# Substitutions in a minibinder against a MarR-type HTH domain

A site that scatters small hydrophobic side chains among acidic and basic ones poses a mixed chemical problem: a binder has to cover the nonpolar surface while leaving the charges either paired or exposed to water. The site studied here, built from helix, strand and loop residues, belongs to an HTH MarR-type domain-containing protein from Alphaproteobacteria. All structures, and all judgments of whether binding rose, fell or held, were computed rather than measured.

Target sequence: MNMRELENIYPSILKTIRSDKKDLTERQKGVLLTVYLMEDLQTVKSLSKHLGVSKAAISRAIDTLESYGFIRRLPDKRDKRSIIVNKTVQGKVYIDNWNESLVNPTNN

Starting binder sequence: HKSSAEIALEIAERFEKGEVSRSELIAAIERMFDELGGGVDDIPIPYEEESDEELVKALRELAYRAIRRAQ

Folding the sequences together gives this model.
């Protein structure tokens, strides 16, 4: 990312701060984007491996994202020890708005 | 002529009054995702897992986003 791209992102960051949108940590952003952008279903285990952080850290990020309504834990019927992390309509609203703010930083 | 956002807000209100179906609510949500064009295309949402309240909230949020974008 060059400096011109940072200048484009900066107004989007300010708009997020000034709004009542949820302010996510980088770890929470990573979990959220992995769930929504990768084709494969994600589990706590797969997210831990993909992001390179402990399952406990993943679980804490999931707790926050789930409290915001951006993801949903579901039991994995194939593996009783596994928890699927699934998409929600509210999470898609958030992701679409986030993507738009990067493409059109002067909007919203 | 009503904007798509105004139509979406009307659908949300009519749904709460029992005047439109859950399928019509979901269709309105999908039209708003298509119109706003910010999207990561073809992300399927498991709508069967959503409550009616979550769907209404989403439709209103999309409509308000479209209104702000037009300003």
């Amino acid at each position: 990312m060059n400096m011109r791209e940072l200048e484009n992102i900066y107004p989007s960051i300010l708009k997020t701060i000034r709004s009542d949108k949820k302010d996510l940590t980088e770890r929470q952003k990573g979990v959220l984007l992995t769930v929504y952008l990768m084709e494969d279903l994600q589990t706590v285990k797969s997210l831990s491996k993909h992001l390179g952080v402990s399952k406990a850290a993943i679980s804490r990020a999931i707790d926050t994202l789930e409290s915001y309504g951006f993801i949903r834990r579901l039991p994995d019927k194939r593996d009783k020890r596994s928890i699927i992390v699934n998409k929600t309509v509210q999470g898609k609203v958030y992701i679409d708005n986030w993507n738009e703010s990067l493409v059109n930083p002067t909007n919203n | 002529h009503k904007s798509s956002a105004e139509i979406a807000l009307e659908i949300a209100e009519r749904f709460e009054k029992g005047e439109v179906s859950r399928s019509e609510l979901i269709a309105a949500i999908e039209r708003m995702f298509d119109e706003l064009g910010g999207g990561v295309d073809d992300i399927p949402i498991p709508y069967e897992e959503e409550s009616d309240e979550e769907l209404v909230k989403a439709l209103r949020e999309l409509a308000y986003r479209a209104i702000r974008r037009a300003q």

The 71-residue minibinder met the target with its second helix, its third helix and the long loop between them. Each design was made from, and compared with, the best sequence so far, called the reference.

## The loop between the second and third helices

Relative to the starting reference, Glu49→Asp sharply reduced predicted binding. In the binder's loop, Glu49 had rested against target Leu74 and hydrogen-bonded to target Asn86, both strand residues. With aspartate, no reliable complex was obtained. The charge was the same but the side chain was a methylene shorter, which suggested that reach mattered here.

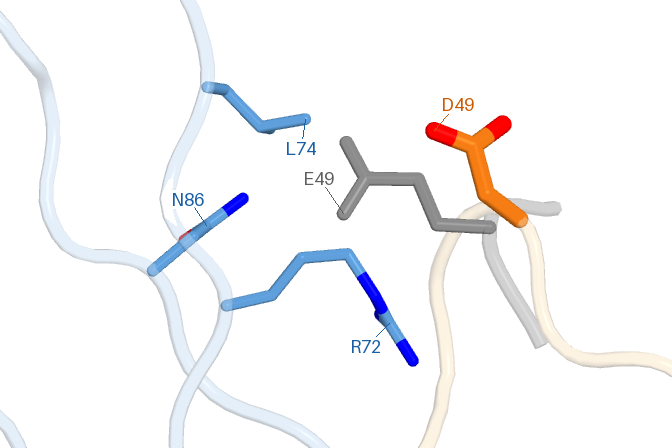
Glu49→Asp, overlaid on the reference pose, with the old side chain in gray, the new one in orange and target Arg72, Leu74 and Asn86 in blue. Each close-up shows one of several predicted models, with close polar atoms joined by dashes; the text follows the consensus of the predictions, so the two can differ.

The Gly38→Ile variant, set against the reference, was modelled as a much weaker binder. The loop glycine had made a backbone hydrogen bond to target Asn99, whereas isoleucine lay against target Lys92 and Asp96. Binder Gly39 gained a backbone hydrogen bond to target Lys92, but binder Ile45 and Pro46 lost contact with target Thr88 and Lys87, respectively. A β-branched residue may have disfavored the loop shape that glycine allowed.

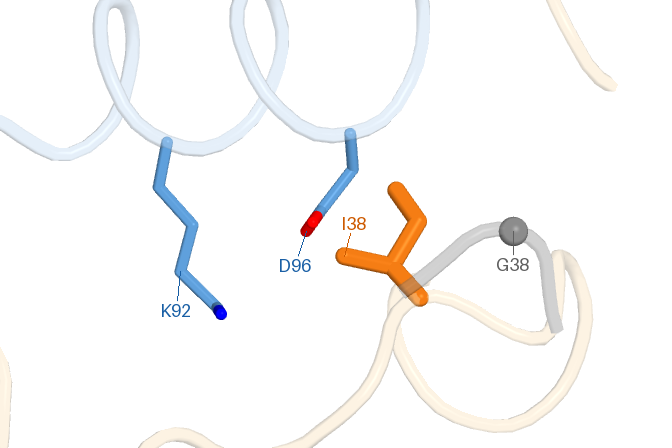
Gly38→Ile beside target Lys92 and Asp96, with the earlier binder overlaid on the new pose.

With Glu50→Asp, the binder appeared in the model to bind far less tightly. Its loop residue Glu50 had formed a salt bridge with target Arg72, touched target Thr88 and Val89, and hydrogen-bonded to the Val89 backbone. The variant could not be placed with confidence. In this sequence background, the loop may have been unable to bring a shorter acid to those partners.

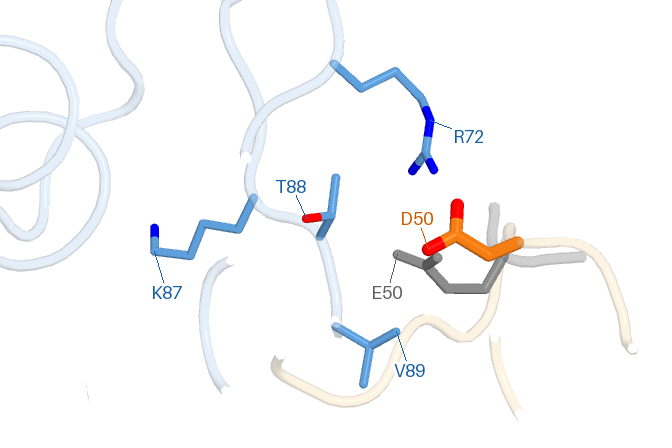
Glu50→Asp, overlaid on the reference pose, with target Arg72, Lys87, Thr88 and Val89.

Ile45→Val was flagged by the prediction as probably tighter than the reference. The smaller loop residue kept isoleucine's contacts with target Thr88, Val89 and Lys92. Elsewhere in the binder, Glu30 gained a salt bridge to target Lys92, Val40 came against the same lysine, and Gly38 gained a backbone hydrogen bond to target Asp96, although Phe33 left target Val89. Removing a methyl group plausibly let the loop settle more closely. This design became the reference.

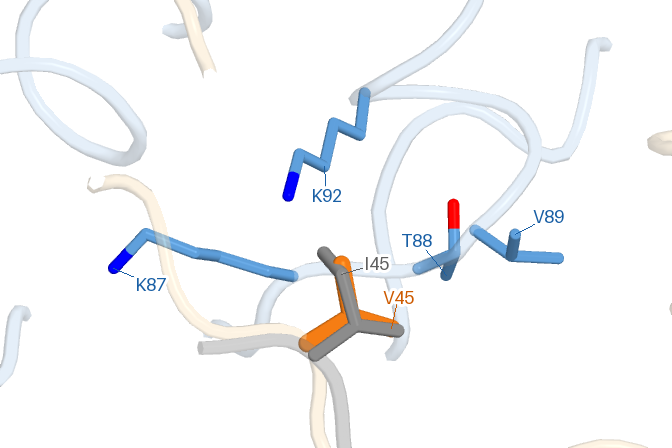
Ile45→Val with target Lys87, Thr88, Val89 and Lys92.

According to the prediction, Val40→Ala/Pro44→Lys/Glu50→Asp made the binder better at holding the target. Binder Ala40 stayed against target Lys92 and Asp96, gave up target Ile95, and moved its backbone hydrogen bond from Lys92 to Asp96. Binder Lys44, like the proline, only grazed target Lys87, and Asp50 reproduced the glutamate's contacts. Binder Gly39 gained a backbone hydrogen bond to target Asp96, binder Glu49 reached target Arg72, and binder Leu55 met target Val89, while binder Pro46 left target Lys87.

Glu50→Asp had been very costly on its own, so the accompanying substitutions, or the earlier Val45, presumably helped the loop accommodate it. No single substitution could be credited with the gain. All three were carried forward with Val45 as the new reference.

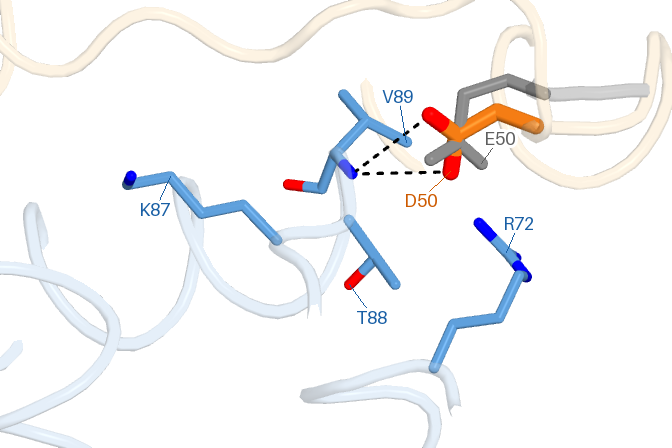
Glu50→Asp with target Arg72, Lys87, Thr88 and Val89.

When Glu49→Asp was made in this reference, predicted binding deteriorated severely. Binder Glu49 had by now been lying along target Arg72 and Leu74, and shortening it again left no dependable complex. The apparent need for length at this position had survived the changes to the loop.

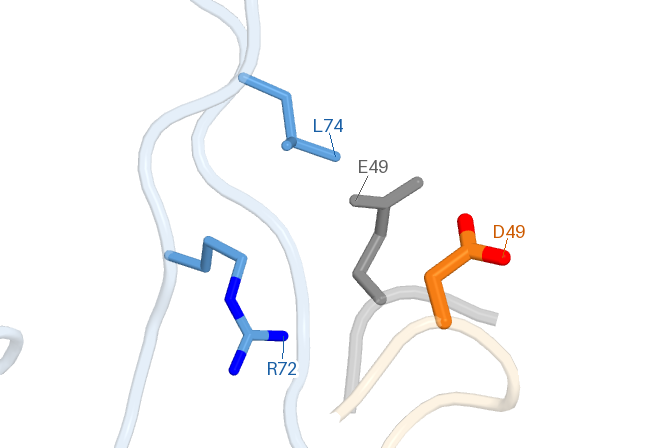
Glu49→Asp, overlaid on the reference pose, with target Arg72 and Leu74.

The Asp41→Ala variant was computed to be about equivalent to the reference. The loop aspartate had only brushed target Lys92, and alanine made a backbone hydrogen bond to it. Binder Val45 gained contact with target Lys87, but binder Ile43 left target Tyr36 and binder Arg65 lost its salt bridge to target Glu100. Gains and losses seemed to cancel, and Asp41 was retained.

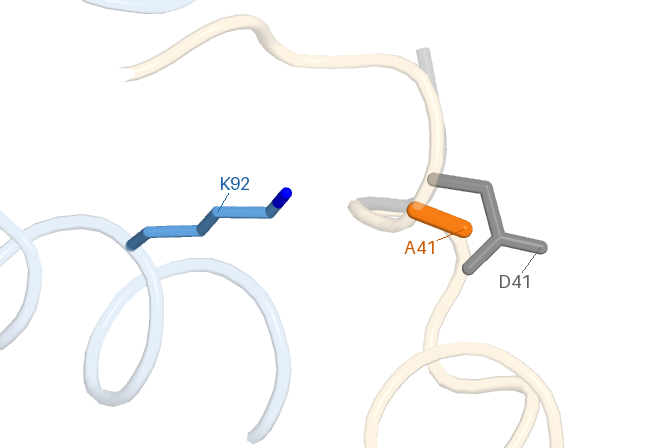
Asp41→Ala beside target Lys92.

With Ala5→Gly/Lys17→Arg/Glu49→Asp, the binder was expected to bind much less tightly. Its residues 5 and 17, in the first helix, had made no lasting contact with the target, whereas Glu49 had touched target Arg72 and Leu74. No convincing bound arrangement emerged. Asp49 had produced that result alone, so the effect of the helix substitutions could not be read.

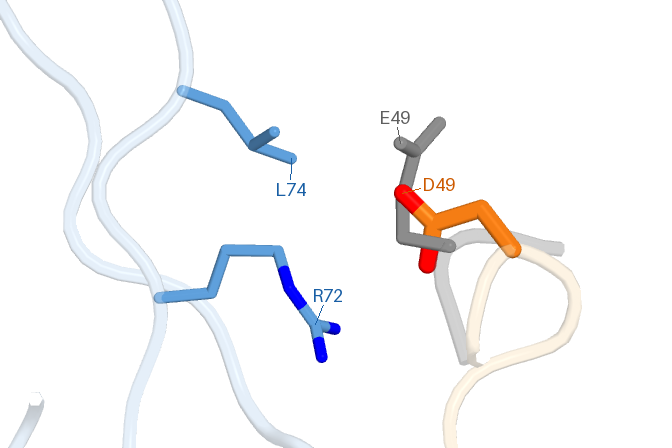
Glu49→Asp from the triple substitution, overlaid on the reference pose, with target Arg72 and Leu74.

## The third helix and the neighboring loop

The calculation marked Lys57→Ala as probably far looser than the reference. From the binder's third helix, Lys57 had leaned on target Gln90, and the alanine variant had no well-defined placement. A methyl group would be unlikely to span that gap, although so modest a contact did not readily explain so large a loss.

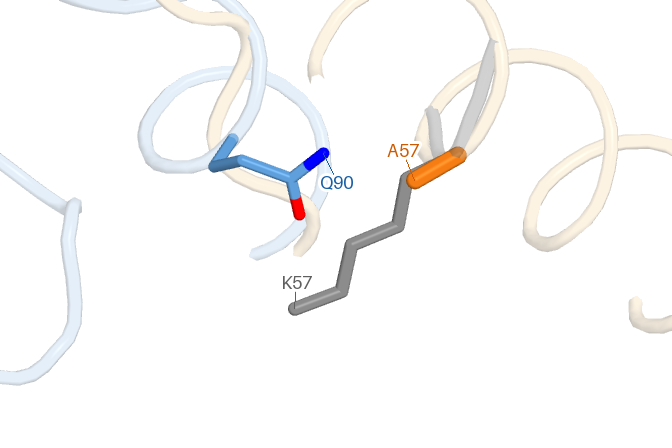
Lys57→Ala, overlaid on the reference pose, beside target Gln90.

According to the model, Ile43→Thr made the binder worse at holding the target. The loop isoleucine had nestled against target Tyr36 and Lys87 and made a backbone hydrogen bond to target Lys92. Threonine kept only Lys87. Binder Phe33 and Pro46 regained target Val89 and Lys87, but binder Glu30 lost its salt bridge and Gly38 its hydrogen bonds to target Asp96 and Asn99. A smaller, polar side chain probably anchored the loop less well against the aromatic ring.

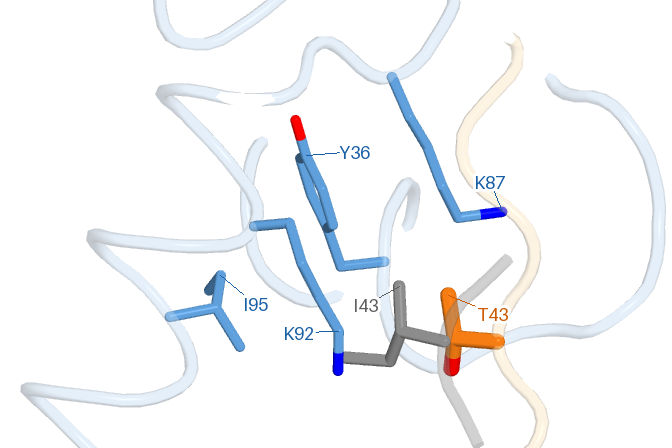
Ile43→Thr with target Tyr36, Lys87, Lys92 and Ile95.

For Arg65→Tyr, computed binding fell steeply relative to the reference. Arg65, in the binder's third helix, had lain against target Asp96 and Asn97 and formed salt bridges with target Asp96 and Glu100. Tyrosine gave no trustworthy complex. A rigid, neutral ring was presumably a poor replacement for a flexible cation facing this acidic patch.

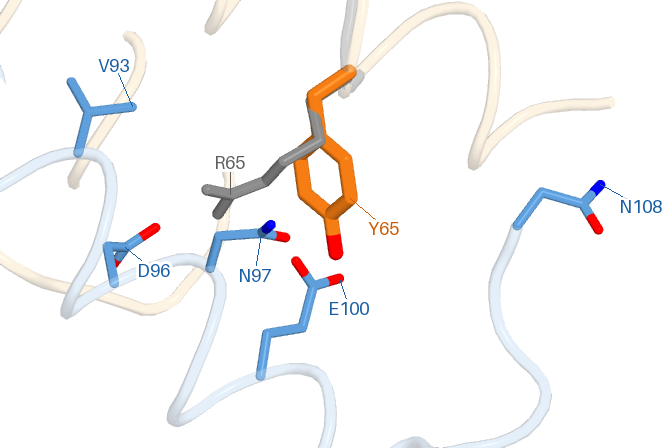
Arg65→Tyr, overlaid on the reference pose, with target Val93, Asp96, Asn97 and Glu100.

The Lys57→Arg variant, set against the reference, was predicted to be a far weaker binder. Arginine preserved the charge of the lysine that had touched target Gln90, yet the binder could not be docked reliably. Together with the alanine result, this suggested a preference for lysine's long, slender shape, which the contacts alone did not account for.

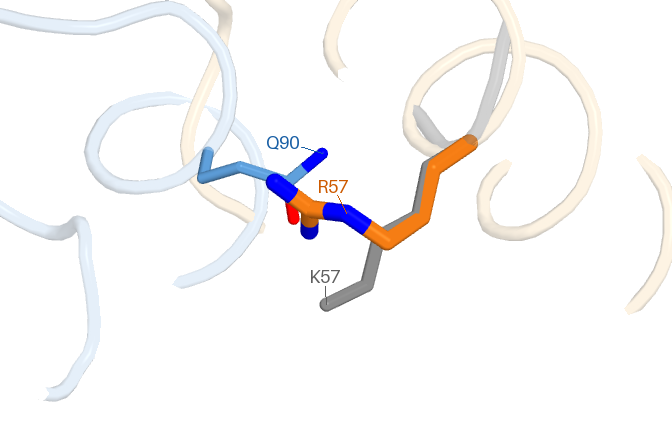
Lys57→Arg, overlaid on the reference pose, beside target Gln90.

With Arg65→Leu, the modelled binder appeared to bind less tightly. Leucine kept contact with target Asn97 but could not pair with target Asp96 or Glu100. Binder Asp41 replaced binder Glu30 as the salt-bridge partner of target Lys92, and came close to the like charge of target Asp96. Binder Phe33 traded target Asp96 for Val89, and binder Gly38 lost its hydrogen bond to Asp96. The penalty was smaller than with tyrosine, but both results pointed to the value of a positive charge here.

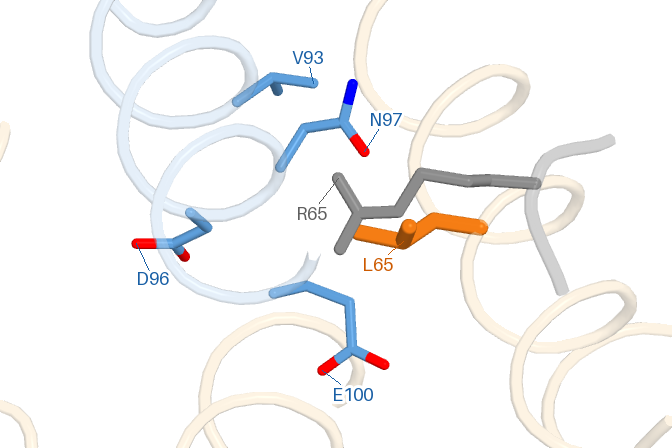
Arg65→Leu with target Val93, Asp96, Asn97 and Glu100.

## Loop and helix contacts across the site

Ala5→Gly/Asp41→Ala/Glu49→Asp was computed to be probably much looser than the reference. In the binder, Ala5 had lacked a steady partner, Asp41 had skimmed target Lys92, and Glu49 had rested on target Arg72 and Leu74. No credible complex formed. Because Ala41 alone had been neutral and Asp49 alone very costly, the shortened acid was the likeliest cause.

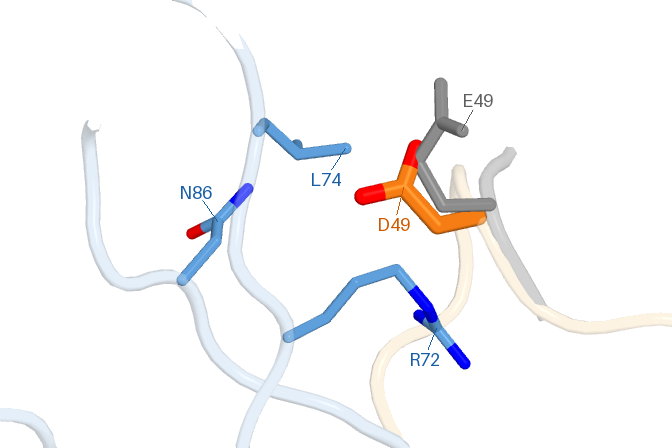
Glu49→Asp, overlaid on the reference pose, with target Arg72, Leu74 and Asn86.

According to the prediction, Glu30→Gln left the binder much worse at holding the target. Glu30, in the binder's second helix, had formed a salt bridge with target Lys92, and the variant's position on the target was uncertain. Glutamine has nearly the same size and shape without the charge, so the ion pair was probably what mattered.

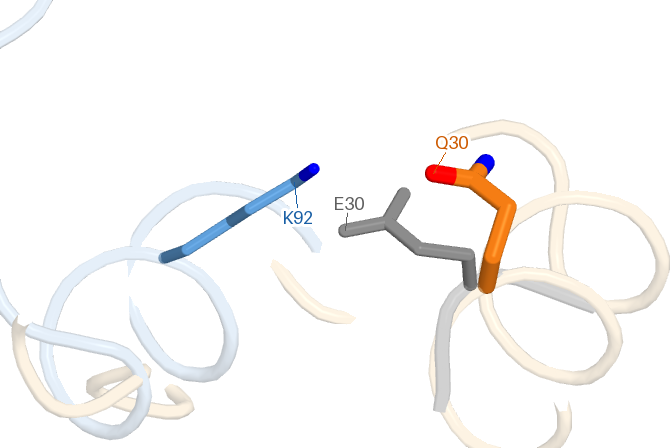
Glu30→Gln, overlaid on the reference pose, beside target Lys92.

Relative to the reference, Ala40→Met greatly weakened modelled binding. In the binder's loop, Ala40 had fitted against target Lys92 and Asp96, with a backbone hydrogen bond to the latter. Methionine made only glancing contact with target Val89 and Lys92. Binder Glu30 lost its salt bridge, and binder Gly38 lost its hydrogen bonds to target Asp96 and Asn99. The long side chain seemed to pry the loop from a spot that had accepted valine and alanine.

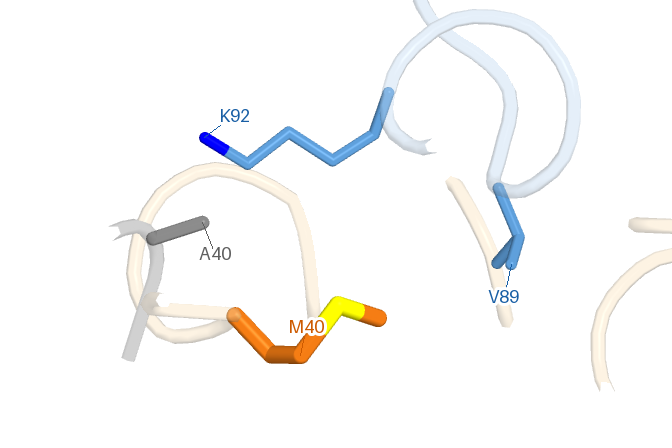
Ala40→Met beside target Val89 and Lys92, with the earlier binder overlaid on the new pose.

The Lys2→Pro/Lys44→Pro/Lys57→Arg variant was a much weaker predicted binder than the reference. Binder Lys2 had made no persistent contact, Lys44 had scarcely reached target Lys87, and Lys57 had lain against target Gln90. The model found no secure placement. Arg57 alone had been enough for such a loss, so little could be learned about either proline.

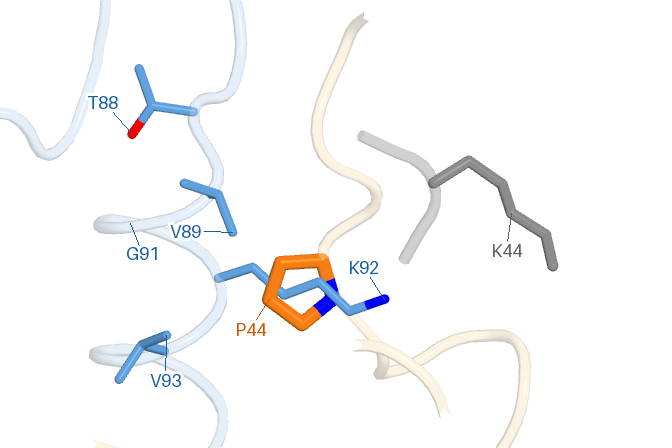
Lys44→Pro, overlaid on the reference pose, with target Thr88, Val89, Lys92 and Val93.

With Phe33→Val/Leu55→Ser/Arg69→Ser, the binder was expected to bind far less tightly. Phe33, in its second helix, had covered target Lys92, Val93 and Asp96. In its third helix, Leu55 had touched target Val89 and Arg69 had paired with target Glu100. No reliable complex remained. Reduced hydrophobic coverage and the missing charge could each have contributed, but their effects were not separated.

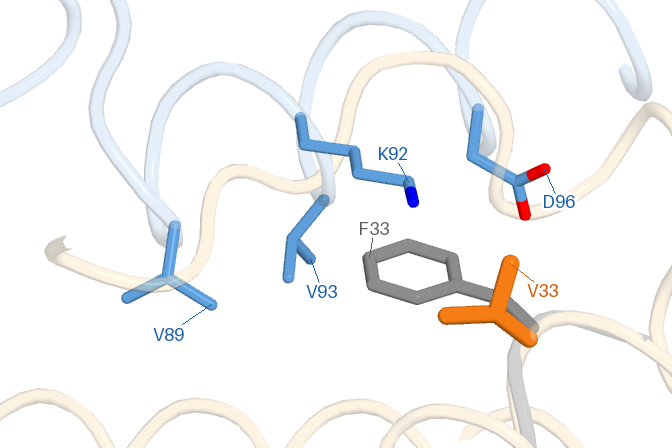
Phe33→Val, overlaid on the reference pose, with target Val89, Lys92, Val93 and Asp96.

The prediction flagged Ala40→Met/Glu54→Gln/Arg68→Leu as probably far looser than the reference. Binder Ala40 had sat against target Lys92 and Asp96. In the binder's third helix, Glu54 had made a salt bridge to target Arg72 and a backbone hydrogen bond to target Gln90, while Arg68 had just grazed target Asn108. The variant's binding mode was unresolved. Met40 had already been very costly alone, so any further cost from the helix substitutions was unknown.

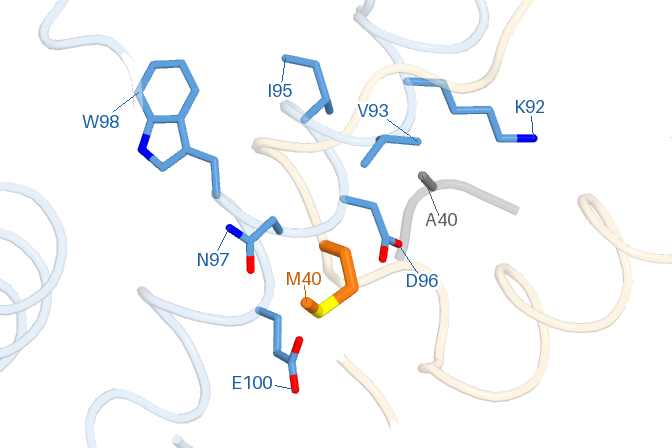
Ala40→Met, overlaid on the reference pose, with target residues including Lys92, Val93, Ile95 and Asp96.

## The whole interface

The best design overall carried Val40→Ala/Pro44→Lys/Ile45→Val/Glu50→Asp, all in the binder's long loop. It was predicted to bind far better than the starting sequence, and its interface was modelled with confidence.

Final binder sequence: HKSSAEIALEIAERFEKGEVSRSELIAAIERMFDELGGGADDIKVPYEEDSDEELVKALRELAYRAIRRAQ

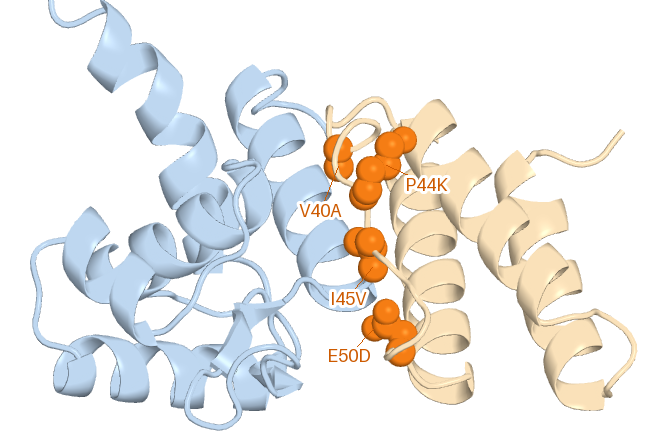
The final complex, with the target in pale blue, the binder in pale orange and the side chains that differ from the start as orange spheres.

The predictions favored a binder that answered the target's charges with opposite ones: binder Glu30 for target Lys92, binder Asp50 and Glu54 for target Arg72, binder Arg65 for target Asp96 and Glu100, and binder Arg69 also for Glu100. Single substitutions supported the need for charge at positions 30 and 65, while the rest was inferred from contacts. Between these charges, binder Ile29, Phe33, Tyr47, Leu55, Ala58 and Leu62 covered target Val89 and Val93.

In the binder's loop, the predictions favored glycine at 38 and a small side chain at 40, where the backbone hydrogen-bonded to the target helix, along with hydrophobic isoleucine at 43, compact valine at 45 and full-length glutamate at 49. Position 41 tolerated alanine, and aspartate suited position 50 only alongside other loop changes. The changes to avoid, by these predictions, were adding bulk at 38 or 40, placing a smaller polar residue at 43, shortening Glu49, neutralizing Glu30 or Arg65, and replacing Lys57, even with arginine.